Design review of a minibinder against a DUF1877 family protein

The starting design is a 63-residue minibinder that lays two helices and their connecting loop against a DUF1877 family protein from Bacteroidota. All structures and outcomes here are computed rather than measured, and real binding may differ.

Target sequence: MSMIGILLRVTAIELEAFRTDSSLLIEKLNNEEEPNLIDIDKAWAGIIFLIDKQTIYDGPDSILFGRRVIDRKQDLGYGPAYYFIPDQVKESNERILRISEEELRNNYDAKAMMEAEVYPEIWEDEEAGFNYLLSFFKKVQSFYAKASSNNEAIITFLN

Starting design: MEEVRDALREVARLIAEEDREENEDLFGPRRRRPLSEREKMLRKLMYYARNLMTELIEEEDDQ

Computed backbone of the complex, before any changes:
């Protein structure tokens, strides 16, 4: 059992539909060829730590999870789906679009990450851990840029 | 609030422990197996703890 980070970009109209009837979100997720979905594996906690210098245990406000929930009664595995409206997506994109590999590496601190119990607590191998996070951060960075340029919302959850 | 944060941290730690061998091979394939009863409980606890944290934060913001 692993906690897997899933991101989905949606139009503002789709977001409102899902907030009104969350079963429509399940229908969209059941489409195996959903083009606006990415899977970032177990990298979500490490990415949050490198970008926000915190864990999900410190609060809900991070690059990947916020305060806004689609439906608290809808469990998508390890919690509900969270969402960012288009203006929030643009703000987050501005925060991350220029982060270089060097900056990201400077934020990697194996000892701090292990002490903070950053899921899945495998960060002692600095080279493997950083390369793993870098590859998925680049996907997240591109995903936010695409969503921002399209004036889209982003839905996130742990599966 | 501090208690909920501690609970969330502990549940996440227990989830990581359940998959320690798989997690040590970050680039390996994900194993597909039925969840044990313990694992089903940990999944549900994670869901409840995250919801409670969100609710408590909303209550603080409304005050």
């Amino acid at each position: 059992m692993s906690m897997i980070g899933i991101l989905l970009r949606v139009t503002a109209i789709e977001l409102e539909a899902f907030r009104t009837d969350s079963s429509l979100l399940i229908e969209k997720l059941n489409n195996e060829e959903e083009p606006n979905l990415i899977d970032i594996d177990k990298a979500w906690a490490g990415i949050i730590f490198l970008i926000d210098k915190q864990t999900i245990y410190d609060g809900p406000d991070s690059i990947l999870f916020g305060r806004r929930v689609i439906d608290r009664k809808q469990d998508l595995g390890y919690g509900p789906a969270y969402y960012f409206i288009p203006d929030q997506v643009k703000e987050s994109n501005e925060r991350i679009l220029r982060i270089s590999e060097e900056e990201l590496r400077n934020n990697y601190d194996a000892k701090a990450m292990m002490e903070a119990e950053v899921y899945p607590e495998i960060w002692e191998d600095e080279e493997a851990g950083f390369n793993y996070l870098l590859s998925f951060f680049k996907k997240v960075q591109s995903f936010y840029a695409k969503a921002s340029s399209n004036n889209e919302a982003i839905i996130t959850f742990l599966n | 609030m501090e208690e909920v944060r501690d609970a969330l941290r502990e549940v996440a730690r227990l989830i990581a422990e359940e998959d320690r061998e798989e997690n040590e091979d970050l680039f390996g394939p994900r194993r597909r197996r039925p969840l044990s009863e313990r694992e089903k409980m940990l999944r549900k606890l994670m869901y409840y703890a995250r919801n409670l944290m969100t609710e408590l934060i909303e209550e603080e913001d409304d005050q």

The binder's first helix runs from target Tyr57 past Tyr119 and Pro120 to the target's N-terminus. Its loop reaches target Ile122, Tyr132 and the acidic pair Asp39 and Asp41. Its second helix follows the target's Arg72 to Pro80 stretch and ends beside Arg67. This design is the first lead, and each variant is built on the current lead and compared with it.

The first variant combines A12I and M46Y. Binder Ala12 rests on target Tyr57, and binder Met46 on target Met3 and Tyr78. Carrying both swaps, the binder is predicted to be weaker than the current lead. Ile12 adds target Tyr119 and Tyr46 keeps the methionine's partners, but binder Arg5 and Asp19 lose hydrogen bonds to the target backbone. The extra bulk may displace the first helix.

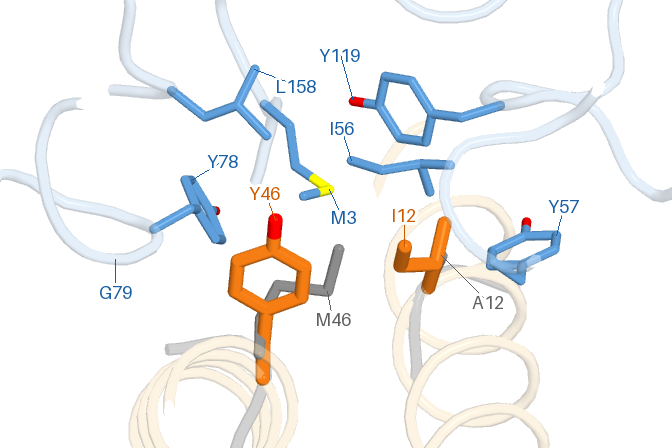
M46Y and A12I, with old side chains in gray, new ones in orange, and target residues including Met3, Tyr57, Tyr78 and Tyr119 in blue. Only one of the repeated predictions is pictured each time, with dashes for its possible hydrogen bonds; the text counts only contacts that most of the models share.

M46L changes that methionine alongside Y47D. Binder Tyr47 hydrogen-bonds to the backbone of target Arg72 and lies against Asp75, Gly79 and Pro80. The complex is expected to hold far less tightly than with the current lead. No reliable placement emerges. Aspartate plausibly gives up the ring's packing while bringing a negative charge near target Asp75, though the leucine may contribute.

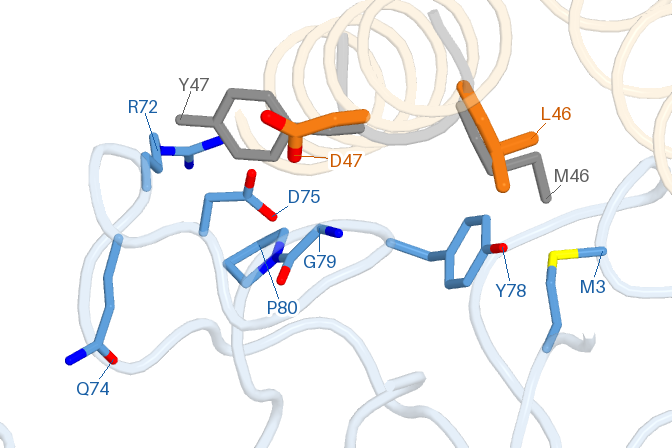
Y47D and M46L near target Met3, Arg72, Asp75, Tyr78 and Pro80.

A16E and E22M both fall in the first helix, where Ala16 sits against target Tyr119 and Pro120, and Glu22 only grazes target Ser2 and Lys42. Swap them in and predicted binding ends up much weaker. The binder finds no dependable position, perhaps because a charged glutamate fits poorly in the alanine's small, largely nonpolar space.

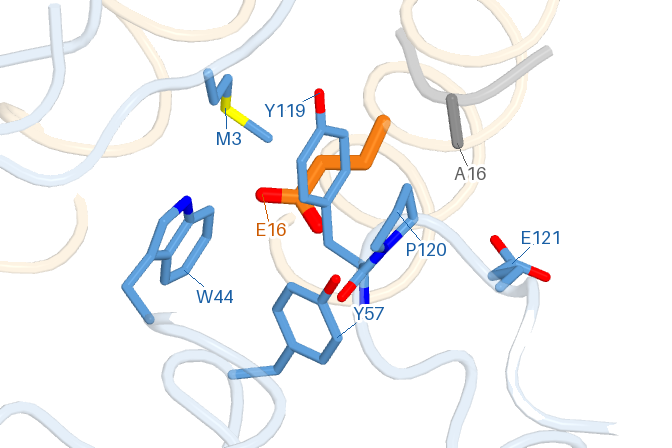
A16E, overlaid on the earlier design's pose, near target Tyr119, Pro120 and Glu121.

The next variant carries R9I, A12V and R43L. Binder Arg9 and Ala12 share target Tyr57, Arg9 also meets Glu117, and binder Arg43 lies along target Gly77 and Tyr78. With these swaps, the binder is expected to be far weaker than the current lead. Its placement is uncertain. Two branched side chains may crowd Tyr57, but losing the arginines could matter as much.

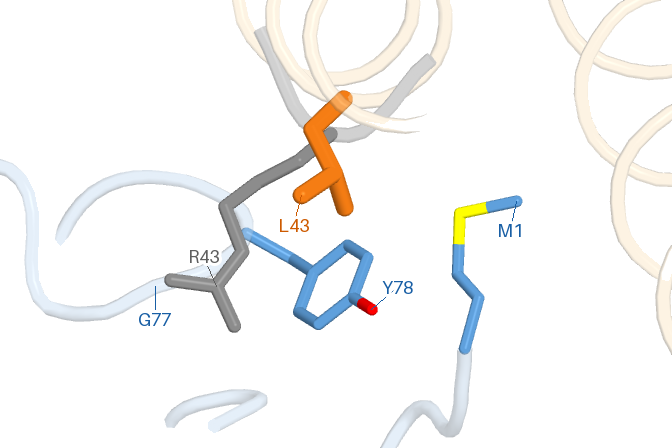
R43L beside target Met1, Gly77 and Tyr78.

A12V, facing target Tyr57, is also tried with E24Y and R50Y. Binder Glu24 just brushes target Ile122, while binder Arg50 hydrogen-bonds to the backbone of target Tyr78 and touches Tyr82 and Leu158. The computed complex is much less tight than the current lead's. There is no trustworthy arrangement to inspect, but crowding at position 12 and loss of the arginine's bond are both candidates.

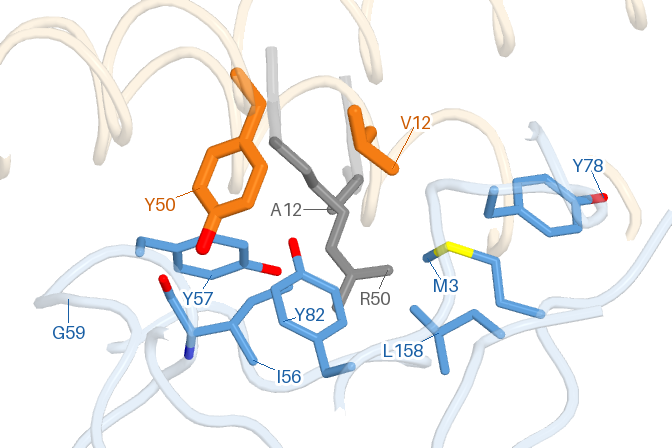
R50Y and A12V, overlaid on the earlier design's pose, near target Tyr57, Tyr78, Tyr82 and Leu158.

R50Q changes the same arginine, together with F27L in the loop, where Phe27 leans on target Tyr132. Swap these in and the design is predicted to bind about like the current lead, which stays. Leu27 hardly reaches Tyr132. Gln50 keeps the bond to the Tyr78 backbone, adds one to target Tyr82 and touches Pro80, suggesting that hydrogen bonding matters more here than charge.

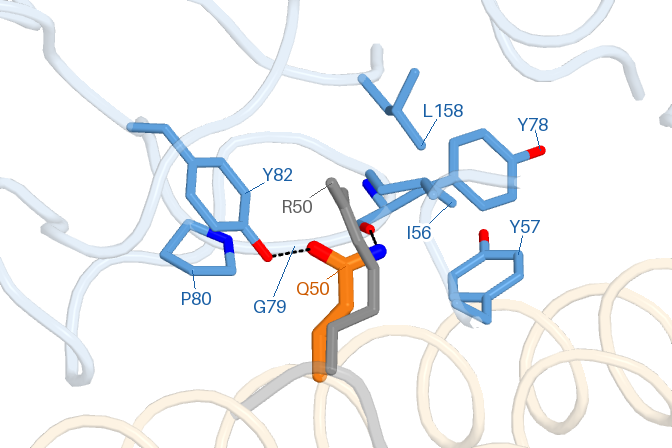
R50Q among target Tyr78, Pro80, Tyr82 and Leu158.

R5A, L8D and R13Y come next. Binder Arg5 bonds to the backbone of target Tyr57 and Asp58, binder Leu8 rests on Tyr57, and binder Arg13 skims target Glu117 and Glu121. Carrying all three, the binder is modelled as far weaker than the current lead. It has no settled placement, plausibly because the helix loses both hydrogen bonds and nonpolar cover around Tyr57.

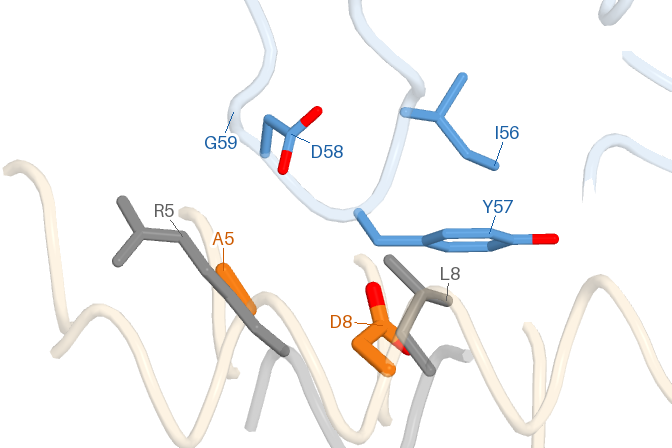
R5A and L8D, overlaid on the earlier design's pose, beside target Ile56, Tyr57, Asp58 and Gly59.

R43E and R50F replace the two binder arginines that contact target Tyr78. This complex is predicted to be less tight than the current lead's. Glu43 still touches target Gly77 and Tyr78, and Phe50 meets target Ile56 and Leu158, but binder positions 19, 50 and 51 lose bonds to the target backbone. Those losses, or the new acid near target Asp75, may outweigh the ring's packing.

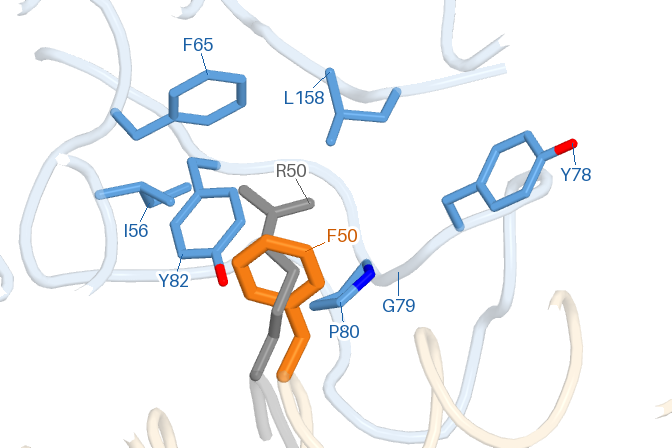
R50F among target Ile56, Tyr78, Tyr82 and Leu158.

A16Y replaces the alanine against target Tyr119 and Pro120, and E24D shortens the glutamate at the edge of target Ile122. Swap in the pair and expected binding ends up far weaker. Tyr16 adds target Glu121 and Asp24 makes no lasting contact, while binder Asp19 loses its bonds to the backbone of target Met1 and Ser2. Crowding at position 16 is plausible, though the contacts do not explain so large a drop.

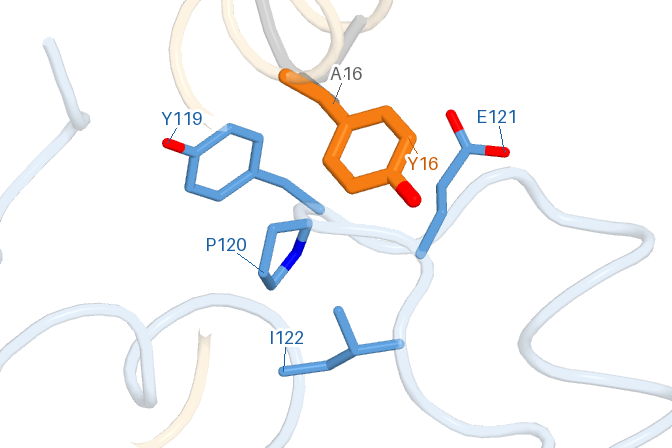
A16Y beside target Tyr119, Pro120, Glu121 and Ile122.

Another variant pairs R30H with E39Q. Binder Arg30 touches target Ile4 and forms salt bridges with Asp39 and Asp41, while binder Glu39 rests on target Met1. Carrying these swaps, the binder is predicted to be far stronger, and it becomes the current lead. His30 keeps Ile4 and hydrogen-bonds to Asp41 through both side chain and backbone, and Gln39 stays on Met1. The compact histidine may seat the loop better, although neither swap is tested alone.

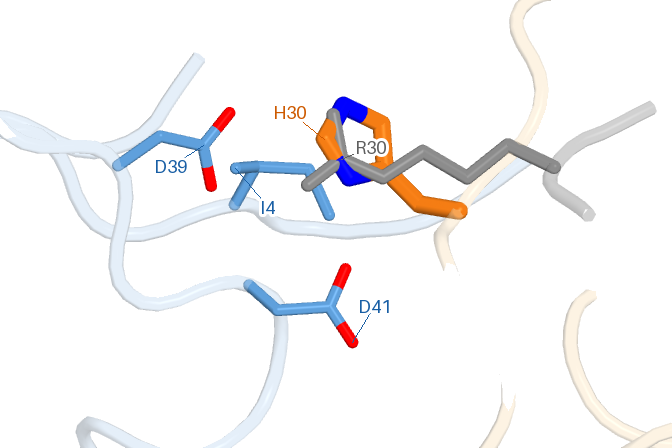
R30H beside target Ile4, Asp39 and Asp41.

L26D and R32T alter the new lead's loop. Here binder Leu26 touches target Ile122 and bonds through its backbone to Lys42, while binder Arg32 touches target Ile4 and hydrogen-bonds to Asn159. The complex is expected to be less tight than the current lead's. Asp26 keeps the leucine's contacts, but Thr32 has no stable partner and His30 loses part of its hold on target Asp41. Losing Arg32 is the likelier cause.

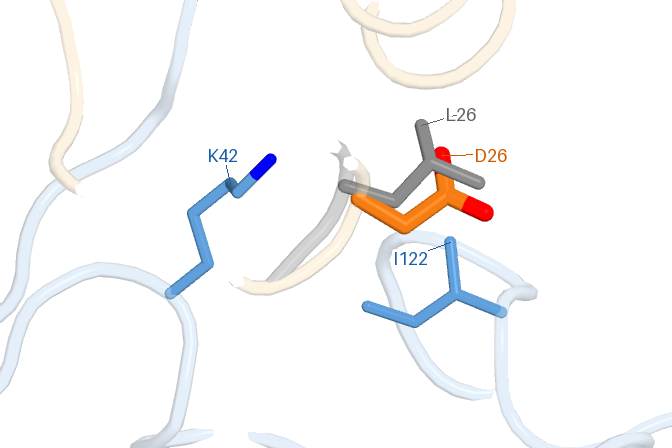
L26D beside target Lys42 and Ile122.

E18Q, M46G and I57M span both helices. Binder Glu18 touches target Met1, binder Met46 covers target Met3 and Tyr78, and binder Ile57 meets target Pro60. Swap all three and the binder comes out weaker in the prediction. Gln18 and Met57 keep those partners, and the Met57 backbone bonds to target Arg67. Gly46 makes no lasting contact, so the vacated nonpolar patch probably accounts for the loss.

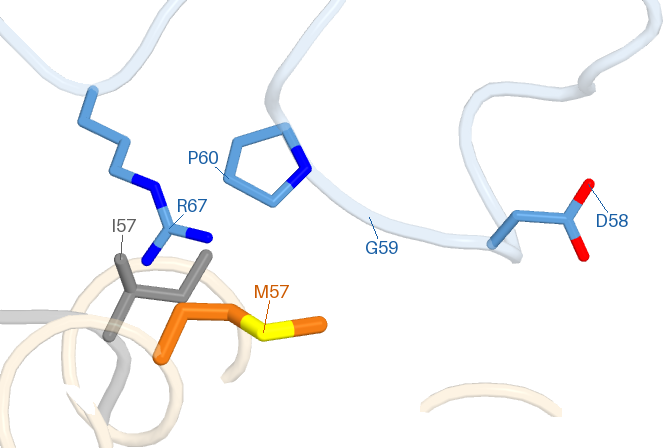
I57M near target Asp58, Gly59, Pro60 and Arg67.

L8M, V11T and L26P change the leucine on target Tyr57, a valine with no regular target contact, and the leucine beside target Lys42 and Ile122. With them, predicted binding is little different from the current lead's, and the swaps are not kept. Met8 adds target Ile56, Thr11 stays off the interface, and Pro26 preserves both contacts. These positions appear to tolerate the changes.

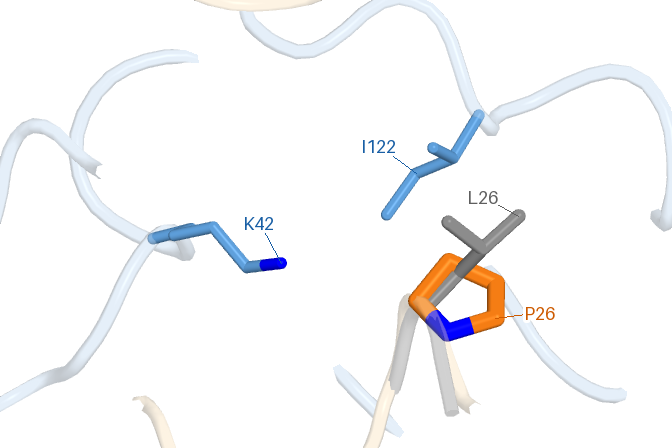
L26P beside target Lys42 and Ile122.

H30R restores arginine where binder His30 meets target Ile4 and Asp41, and M46V shortens the side chain on target Met3 and Tyr78. The modelled complex is less tight than the current lead's. Arg30 regains its salt bridges but lacks the backbone bond to Asp41, while Val46 keeps both partners. This fits a preference for histidine, though the smaller valine could also be responsible.

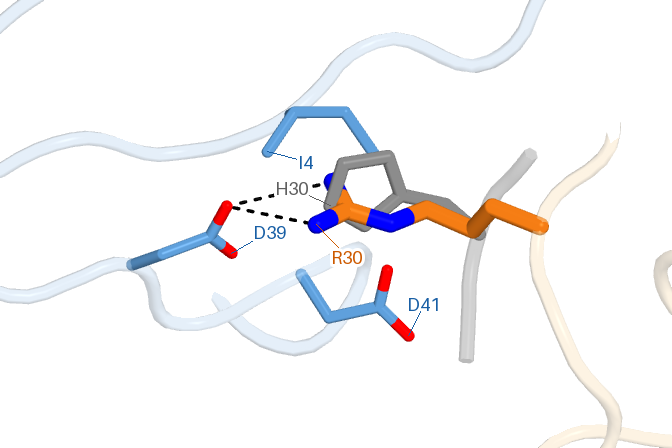
H30R beside target Ile4, Asp39 and Asp41.

R5Y, F27N and Q39W touch three separate patches. Binder Arg5 bonds to the backbone of target Tyr57 and Asp58, binder Phe27 now nestles among target Ile122, Ala128, Gly129 and Tyr132, and binder Gln39 meets target Met1. Swap them in and computed binding ends up far weaker. No convincing placement remains. Asparagine likely suits the nonpolar patch poorly, and either new ring might also interfere.

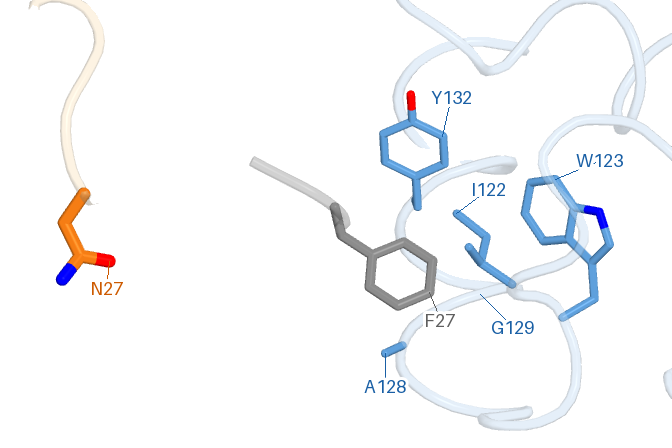
F27N, overlaid on the earlier design's pose, among target Ile122, Trp123, Ala128, Gly129 and Tyr132.

L26P, beside target Lys42 and Ile122, is now combined with N51Q and E55I. Binder Asn51 and Glu55 both touch target Arg72, and Asn51 bonds to its backbone. Carrying these three, the binder is predicted to be stronger and becomes the current lead. The new residues keep the old contacts, while binder Arg43 gains a salt bridge to target Asp75 and a bond to the Gly77 backbone, and binder Tyr47 bonds to the backbone of target Lys73. Since L26P earlier belongs to a neutral variant, the helix swaps may be what improves the fit, though none is isolated.

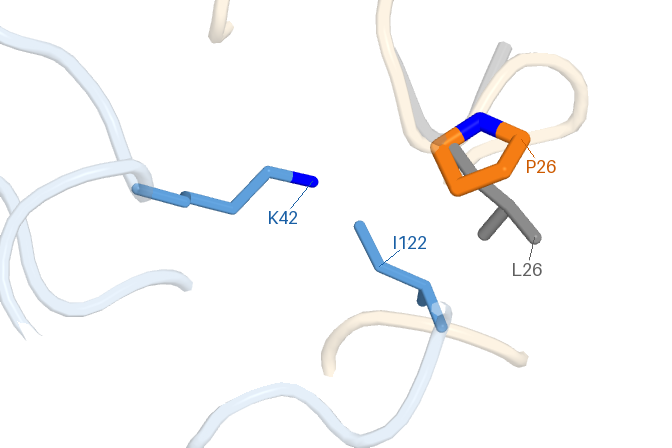
L26P with target Lys42 and Ile122.

L8M, on target Tyr57, is joined by R13K and R20K. Binder Arg13 skims target Glu117 and Glu121, while binder Arg20 bonds to the backbone of target Pro120 and touches Ile122. The complex is expected to be about as tight as with the current lead, which stays. Met8 remains on Tyr57, Lys13 forms a salt bridge with Glu117, and Lys20 bonds to the Glu121 backbone. Binder Asp19 loses its bond to target Tyr119, so gains and losses may cancel.

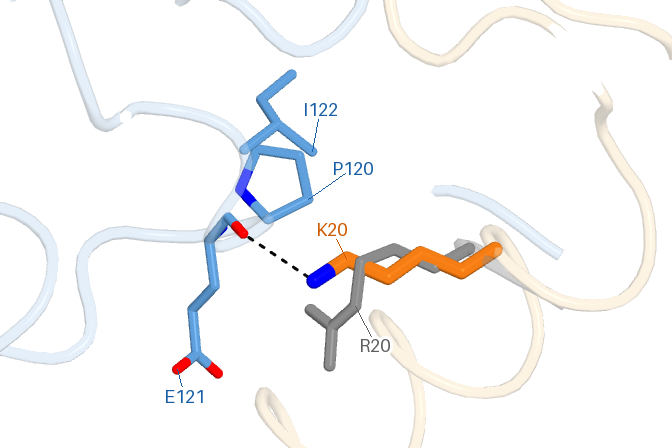
R20K beside target Pro120, Glu121 and Ile122.

The best design overall carries L26P, R30H, E39Q, N51Q and E55I. It is predicted to bind far better than the start, with a confidently modelled interface.

Final design: MEEVRDALREVARLIAEEDREENEDPFGPHRRRPLSERQKMLRKLMYYARQLMTILIEEEDDQ

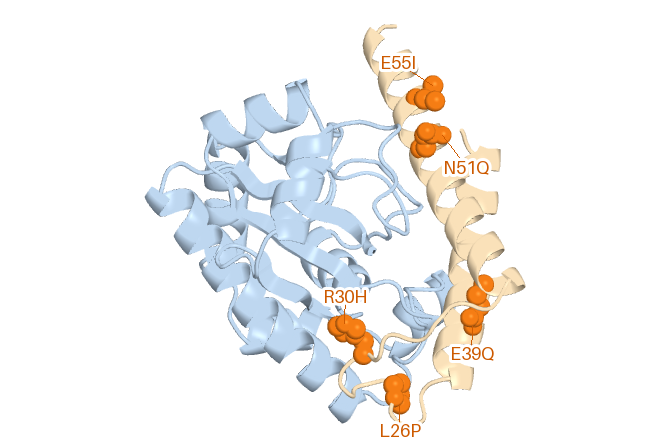
The whole final complex, with the target in pale blue, the binder in pale orange, and side chains that differ from the start as orange spheres.

Because every variant combines swaps, the preferences at single positions remain inferences. On the binder's first helix, the predictions favor Arg5 and a nonpolar residue at 8 against target Tyr57, with small side chains at 12 and 16. In the loop, they favor a nonpolar residue at 27 facing target Tyr132, histidine at 30 against target Asp41, and Arg32 reaching target Asn159. Leucine and proline both fit at 26.

On the second helix, the predictions favor Gln39 on target Met1, Met46 over target Met3 and Tyr78, Arg43 and Tyr47 beside target Asp75, arginine or glutamine at 50 to bond with the Tyr78 backbone, and Gln51 with Ile55 at target Arg72. They argue against bulk at binder positions 12 and 16, acids at 8, 43 and 47, aromatic rings at 50, and replacing Met46.